Nanobody substitutions against a prophage protein

Target, a prophage protein or one domain of it: MEKVNIKVATVSVLSGISEIKKVATDYPSTWNDFPTAIYRTVNTPHFVDGSGEELQTKWSITIELYSKSSLTTIVNNIIEQFGDIGFTGTQRDANTADLKRVIIELSAIVDNKTKYVYSK

Starting nanobody (VHH): QVQLQESGGGLVQPGGSLRLSCAASGSKYRFNEMGWYRQAPGKQRELVAAIVLNGRTDYADSVKGRFTISRDNAKNTVYLQMNSLKPEDTAVYYCTAFLLLTLLEYWGQGTQVTVSS

This is the structural model for those sequences.
């Protein structure tokens, strides 16, 4: 059974927000594009049946947003879109000396057969 | 039922060009993301290019500057223009489409691209 691809979902949300200038998985060597979103996804088996098929997967998503100006609207948009598909979590300000930074951490358990999402 | 149909593959000399097309049928909705993956014999499947509904694109480093992805939202069709082809581009190319609301990802059956002297 093919696992639900939450990495593609994450790219789809972030790249669909026109205010985000750059979306990447790696930190850039030079910081030229703002706002920039850096994301990472991790998945682990949550439930594997007796035949070894992974029926449920826990997904964790980390999004770091960097900008010279306020990120509030972008953060709210991200939280809303992920909330619409059942992912929830936390956000926190984590400014650097030169940049505003918000870190968003989201997680859910995804049923690979039904596509149902368990976040609570 | 959603079906993806690729076309445009074939045999081409190094330095040549091909244009792949993929038409999606059976969906009331426009896909949030459409794209192309490829798999060469004995290798893992890798992303080649992706395009989201608002037109933003993403490319593998190995194809940047040579490949261009585009989409026609009215036809639910995605295209891959492949220029300056190299033997390393030889692979089966798969069309993909993703619908965010349902988390469903769809795959075509693949089209062979062979770059050989």
């Amino acid at each position: 059974m093919e696992k639900v691809n939450i990495k593609v979902a994450t790219v789809s949300v972030l790249s669909g927000i026109s205010e985000i200038k750059k979306v990447a998985t790696d930190y850039p060597s030079t910081w030229n594009d703002f706002p920039t979103a850096i994301y990472r996804t991790v998945n682990t088996p949550h439930f594997v049946d007796g035949s070894g098929e992974e029926l449920q997967t826990k997904w964790s998503i980390t999004i770091e947003l960097y900008s010279k100006s306020s990120l509030t609207t972008i953060v709210n948009n991200i939280i809303e879109q992920f909330g619409d598909i059942g992912f929830t979590g936390t956000q926190r300000d984590a400014n650097t000396a030169d940049l505003k930074r918000v870190i968003i951490e989201l997680s859910a358990i995804v049923d690979n057969k039904t596509k149902y999402v368990y976040s609570k | 039922q959603v079906q993806l149909q690729e076309s445009g593959g074939g045999l081409v000399q190094p330095g040549g060009s091909l244009r792949l097309s993929c038409a999606a049928s059976g969906s009331k909705y426009r896909f949030n993301e459409m794209g192309w993956y490829r798999q060469a014999p004995g290798k893992q499947r890798e992303l080649v290019a992706a395009i989201v509904l608002n037109g933003r694109t993403d490319y593998a480093d190995s194809v940047k500057g040579r490949f261009t992805i585009s989409r026609d939202n009215a036809k639910n069709t995605v295209y891959l223009q492949m220029n300056s082809l190299k033997p390393e581009d030889t692979a089966v190319y798969y069309c993909t489409a993703f619908l965010l609301l349902t988390l469903l990802e769809y795959w075509g059956q693949g089209t062979q691209v062979t770059v050989s002297s």

The site centered on the target's helical residues from Ile6 to Gly16, flanked by Val4, Ile20, Ile85 and Lys115. The nanobody met it with Glu33 in CDR1, with Val52, Asn54 and Arg56 in CDR2, and with Phe98, Leu100, Leu103 and Leu104 in CDR3. Numbering runs sequentially along each chain, without an antibody scheme.

All structures and effects described here are a structural model's predictions, plausible but unverified by experiment. Each design was compared with the parent sequence, meaning the best binder up to that point.

Design 1. The interaction made by the N54D/F98M variant was predicted to lose much strength against the parent sequence. Asn54 had hydrogen-bonded to the backbone of target Ser15 and Gly16, and Phe98 had rested on target Val8 and Ala9. No reliable pose emerged, and either the lost amide or the lost ring could have been responsible.

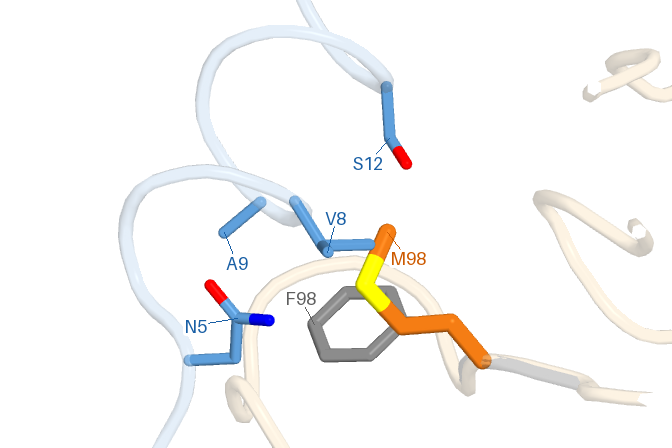
F98M overlaid on the parent pose near target Val8 and Ala9, with the old side chain gray, the new one orange and target residues blue. In every panel, a dashed line is a polar contact in that particular model; the text counts only contacts that most of the models share.

Design 2. L104D was computed to be destabilizing for binding and was dropped. Leu104 had lain against target Lys115. Aspartate could in principle pair with that lysine, but this variant had no dependable pose in which to check.

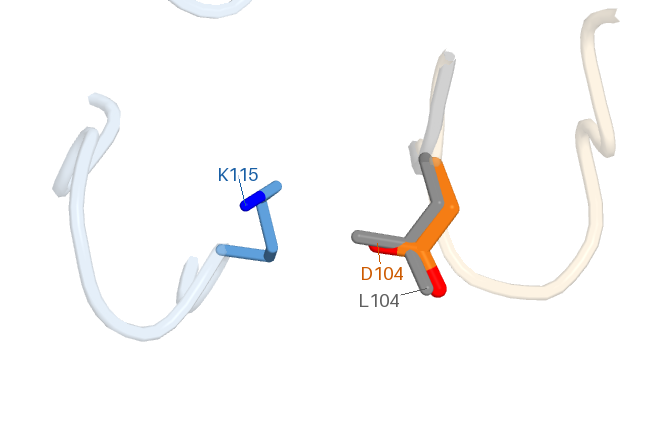
L104D beside target Lys115.

Design 3. With L100Q in place, the binder was predicted to hold the target far more loosely. Leu100 had sat among target Ala9, Val13 and Ile85. The variant could not be placed with confidence, perhaps because these nonpolar neighbors offered an amide no partner.

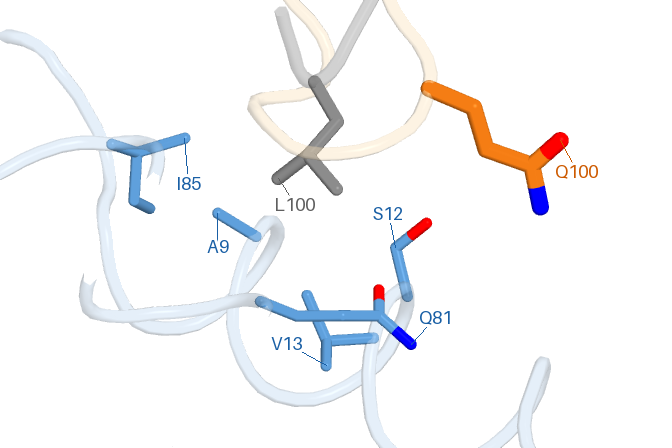
L100Q among target Ala9, Val13 and Ile85.

Design 4. The E33T/L104D variant was expected to bind much more strongly and became the parent sequence. Thr33 kept the hydrogen bond that Glu33 had made to target Ser12, while Asp104 replaced nonpolar contact with a salt bridge to target Lys115. Since L104D alone had lost ground, E33T made the difference in this background, possibly by removing a charge beside target Val8 and Val11.

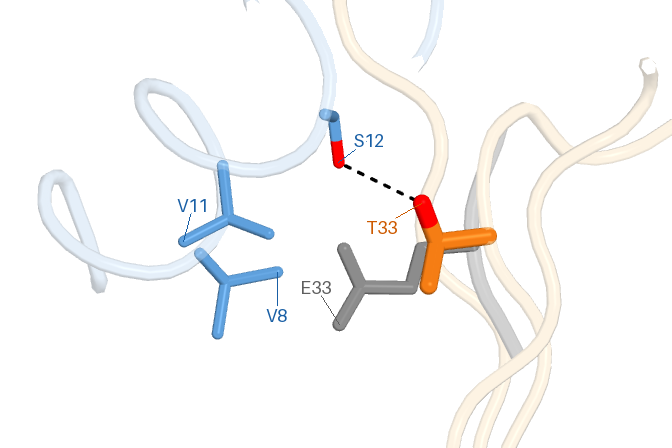
E33T with target Val8, Val11 and Ser12.

Design 5. The binder bearing F98D/L100F fell far below the parent sequence in predicted binding, and its position was unresolved. A carboxylate replaced the ring over target Val8 and Ala9, and a bulkier residue replaced the leucine by target Val13 and Ile85. Burying charge and crowding were both plausible costs.

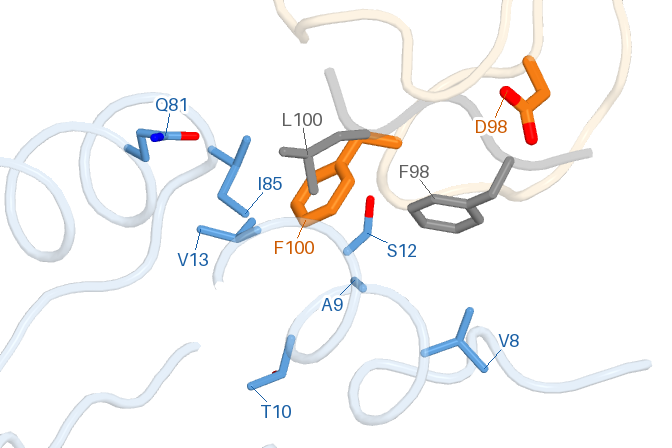
F98D and L100F near target Val8, Ala9, Val13 and Ile85.

Design 6. The F98Y/L103E variant was modelled as binding far worse, with no trustworthy pose. It added a hydroxyl to the ring at 98 and put a charge where Leu103 had touched target Val4 and Ile6. Both changes made nonpolar contacts more polar, and their effects were not separable.

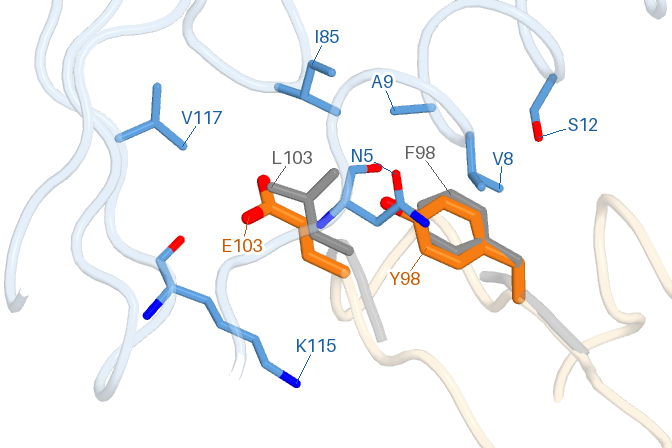
F98Y and L103E overlaid on the parent pose, with target Val8, Ala9, Ile85 and Val117.

Design 7. The F98H/L101Y interaction was predicted to lose a great deal of strength. Leu101 had made no consistent target contact, so suspicion fell on the smaller, more polar ring facing target Val8 and Ala9. Without a settled pose or a single substitution, that remained an inference.

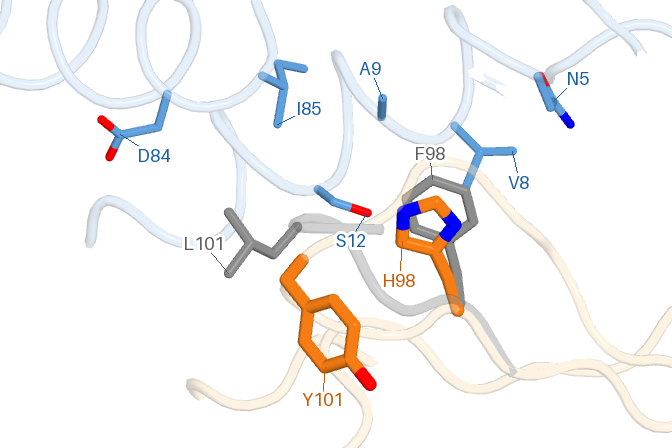
F98H and L101Y overlaid on the parent pose near target Val8, Ala9, Asp84 and Ile85.

Design 8. N54L/L100I was computed to be strongly destabilizing for binding, and no convincing complex formed. Leucine's side chain could not reproduce the hydrogen bonds from Asn54 to the target backbone. Isoleucine kept position 100 nonpolar but branched closer to the main chain, which may have changed its fit.

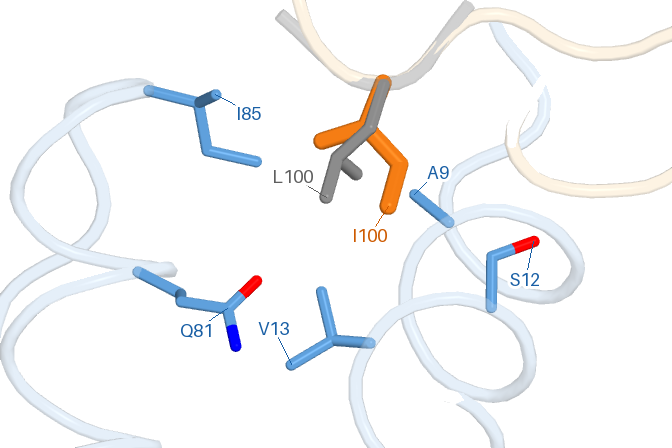
L100I with target Ala9, Val13 and Ile85.

Design 9. Carrying N54H, the binder was predicted to hold the target much more loosely. His54 still hydrogen-bonded to the backbone of target Ser15, but merely rested against Gly16, where asparagine had made another hydrogen bond. The small amide seemed better shaped to engage both.

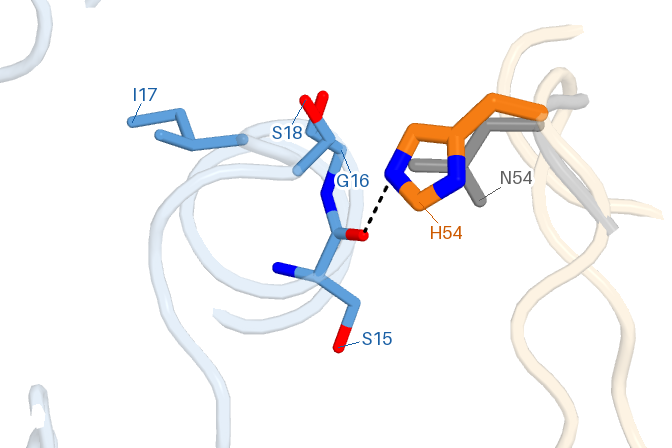
N54H beside target Ser15 and Gly16.

Design 10. The T33L variant was expected to bind more strongly and became the parent sequence. Leu33 gave up the hydrogen bond to target Ser12 and only grazed Val8, Val11 and Ser12. Such light contact did not fully explain the gain, though it suggested that the hydrogen bond was dispensable.

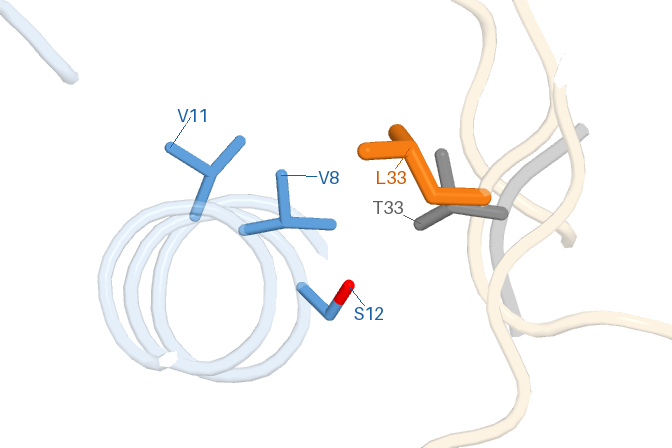
T33L facing target Val8, Val11 and Ser12.

Design 11. The binder bearing R56S/L103E greatly underperformed the parent sequence in the prediction and lacked a reliable pose. Arg56 had lain on target Ser15 and hydrogen-bonded to the backbone of Ser15 and Ile20, a span probably beyond serine. Glu103 again brought charge to a nonpolar contact, so either could have contributed.

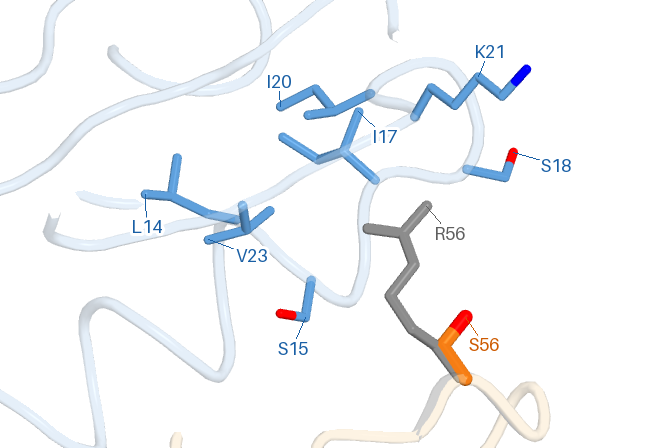
R56S overlaid on the parent pose near target Ser15 and Ile20.

Design 12. The L100F/L103F variant was modelled as binding far worse. Leu100 had contacted target Ala9 and Val13, and Leu103 target Val4 and Ile6. The rings preserved nonpolar character yet gave no clear placement, suggesting that size or shape mattered at one or both positions.

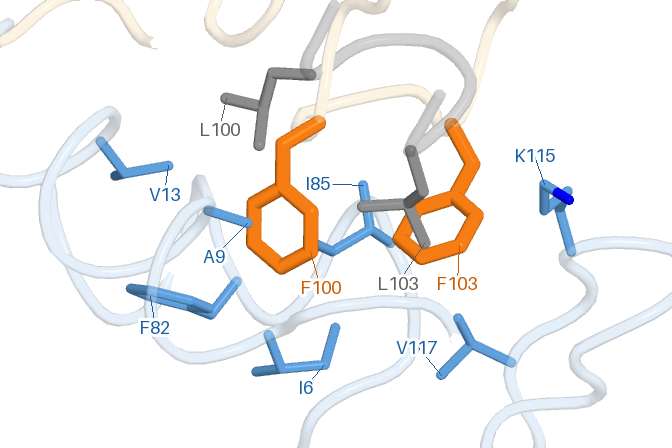
L100F and L103F among target Ile6, Ala9, Val13 and Ile85.

Design 13. The L33Y/D104W interaction was predicted to gain strength, and this variant became the parent sequence. Tyr33 settled onto target Val8 and Val11, which leucine had only brushed. Trp104 traded the salt bridge for packing against target Lys115. Broader nonpolar contact may have outweighed both that loss and a new, potentially repulsive approach of binder Glu105 to target Glu2.

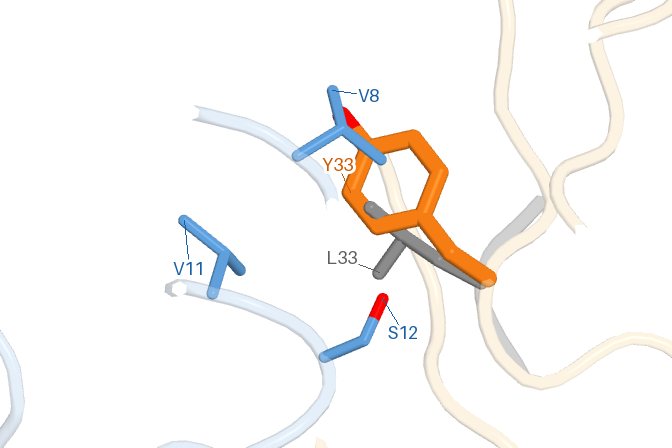
L33Y with target Val8, Val11 and Ser12.

Design 14. R56G/F98Y was computed to be strongly destabilizing for binding. Tyr98 stayed on target Val8 and Ala9 and added a hydrogen bond to the backbone of target Asn5, while binder Glu105 stopped packing on Asn5. Gly56 retained none of arginine's contacts, the likelier cost, although it was not isolated.

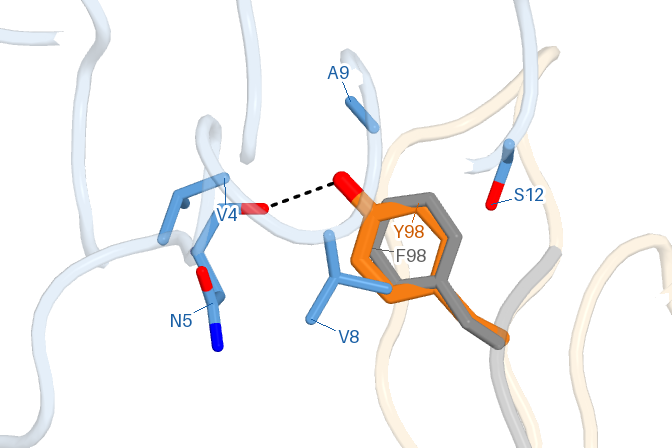
F98Y near target Asn5, Val8 and Ala9.

Design 15. With Y33I/R56T, the binder was predicted to hold the target far more loosely. Ile33 touched target Ser12 instead of the two valines, and Thr56 scarcely reached target Ser15. Binder Asn54 also lost its bond to target Gly16, and binder Glu105 its contacts with target Asn5, so the disruption spread beyond the shortened side chains.

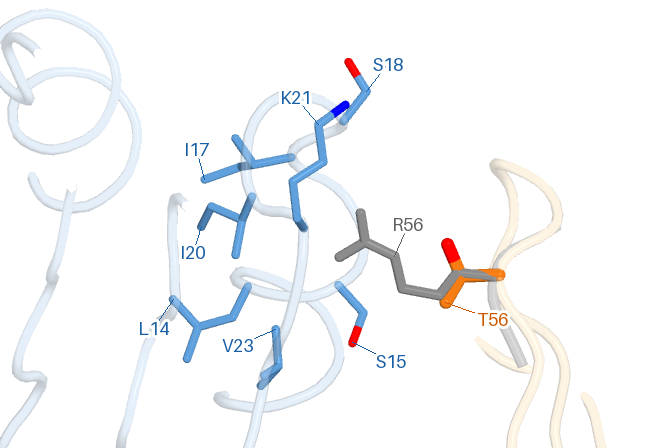
R56T near target Ser15 and Ile20.

Design 16. The L103Q/W104Q variant was expected to bind much less strongly, and its pose was uncertain. Leu103 had covered target Val4, and Trp104 target Lys115. Paired glutamines probably offered too little nonpolar surface at this edge of the site.

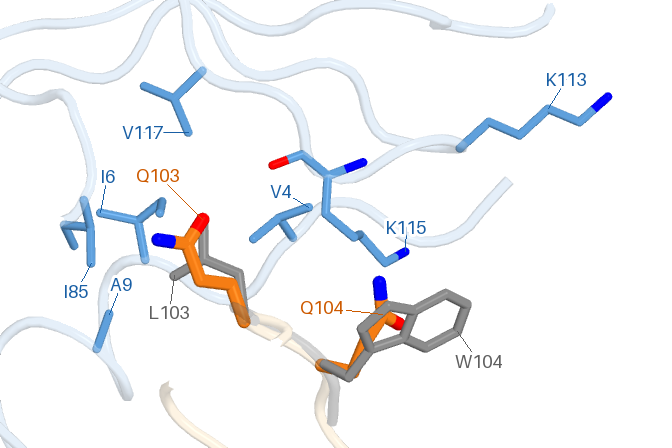
L103Q and W104Q overlaid on the parent pose near target Val4, Ile6 and Lys115.

Design 17. The binder bearing F98L fell well below the parent sequence in computed binding, a large loss. Leu98 still touched target Val8 and Ala9, but binder Leu100 left target Ile85 and met Ser12. Binder Glu105 moved away from target Glu2 without rescuing the design. The phenyl ring may therefore have helped position CDR3.

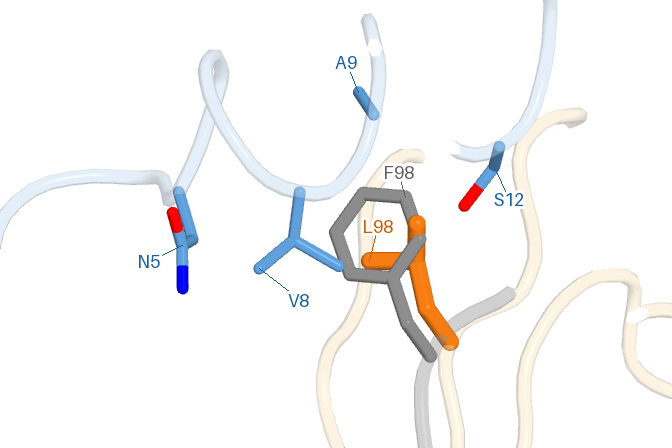
F98L with target Val8, Ala9 and Ser12.

Design 18. The Y33R/W104L variant was modelled as binding far worse, with no dependable pose. Arginine brought charge to where tyrosine had covered target Val8 and Val11, and leucine offered target Lys115 less surface than tryptophan. Leu104 had been tolerated in the starting binder, making Arg33 the stronger suspect.

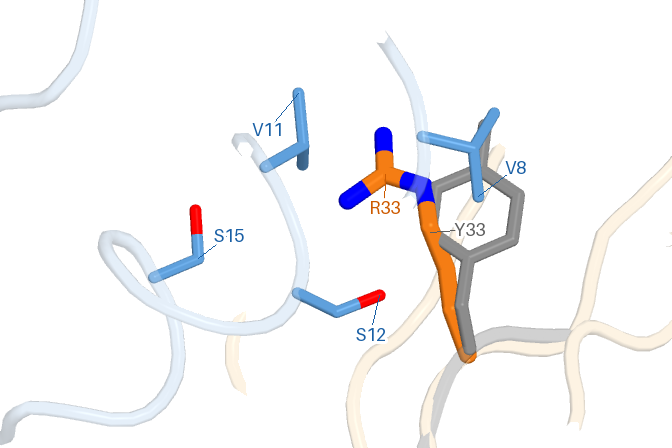
Y33R overlaid on the parent pose near target Val8, Val11 and Ser12.

Design 19. The Y33T interaction was predicted to lose much strength. Thr33 restored the hydrogen bond to target Ser12 but gave up Val8 and Val11, while binder Glu105 drew away from target Glu2 and stopped packing on Asn5. This single substitution showed tyrosine's value, apparently in covering the valines.

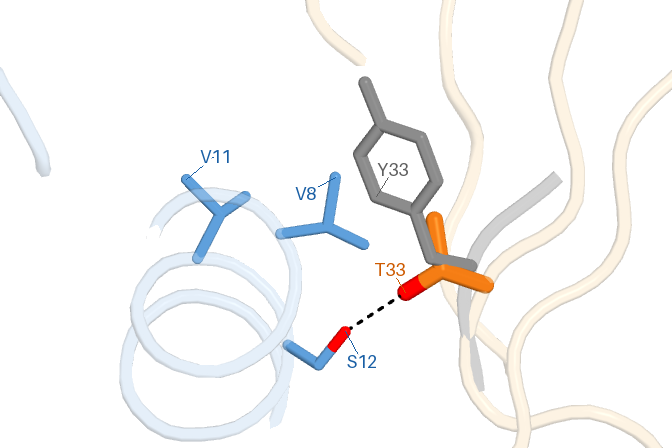
Y33T beside target Val8, Val11 and Ser12.

Design 13 was the best overall, predicted to bind far better than the starting nanobody in a confidently modelled complex. Its net substitutions were E33Y and L104W.

Final sequence: QVQLQESGGGLVQPGGSLRLSCAASGSKYRFNYMGWYRQAPGKQRELVAAIVLNGRTDYADSVKGRFTISRDNAKNTVYLQMNSLKPEDTAVYYCTAFLLLTLWEYWGQGTQVTVSS

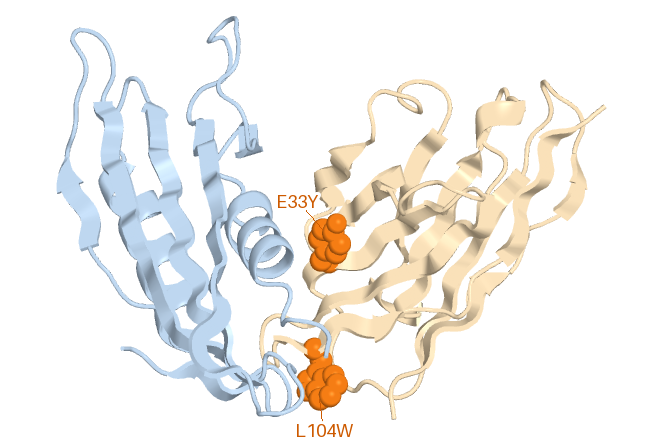
The final complex, with the target pale blue, the binder pale orange and side chains that differ from the start as orange spheres.

The predictions favored nonpolar cover of the target's helix: Tyr33 over Val8 and Val11, Phe98 over Val8 and Ala9, and Leu100 among Ala9, Val13 and Ile85. At the edge, they favored Leu103 on target Val4 and Trp104 on target Lys115, though tryptophan's benefit was never isolated. In CDR2, they favored keeping the amide of Asn54 and the long reach of Arg56 for hydrogen bonds to the target backbone at Ser15, Gly16 and Ile20. Val52 on target Ser15 and Glu105 at target Asn5 also contributed contacts but were never varied.

The predictions argued against replacing Phe98 or Leu100, even with other nonpolar residues, against shortening Arg56, and against charge at 33 or polarity at 103, although much of this evidence came from paired substitutions. A hydrogen bond to target Ser12 was a poor exchange for covering the neighboring valines.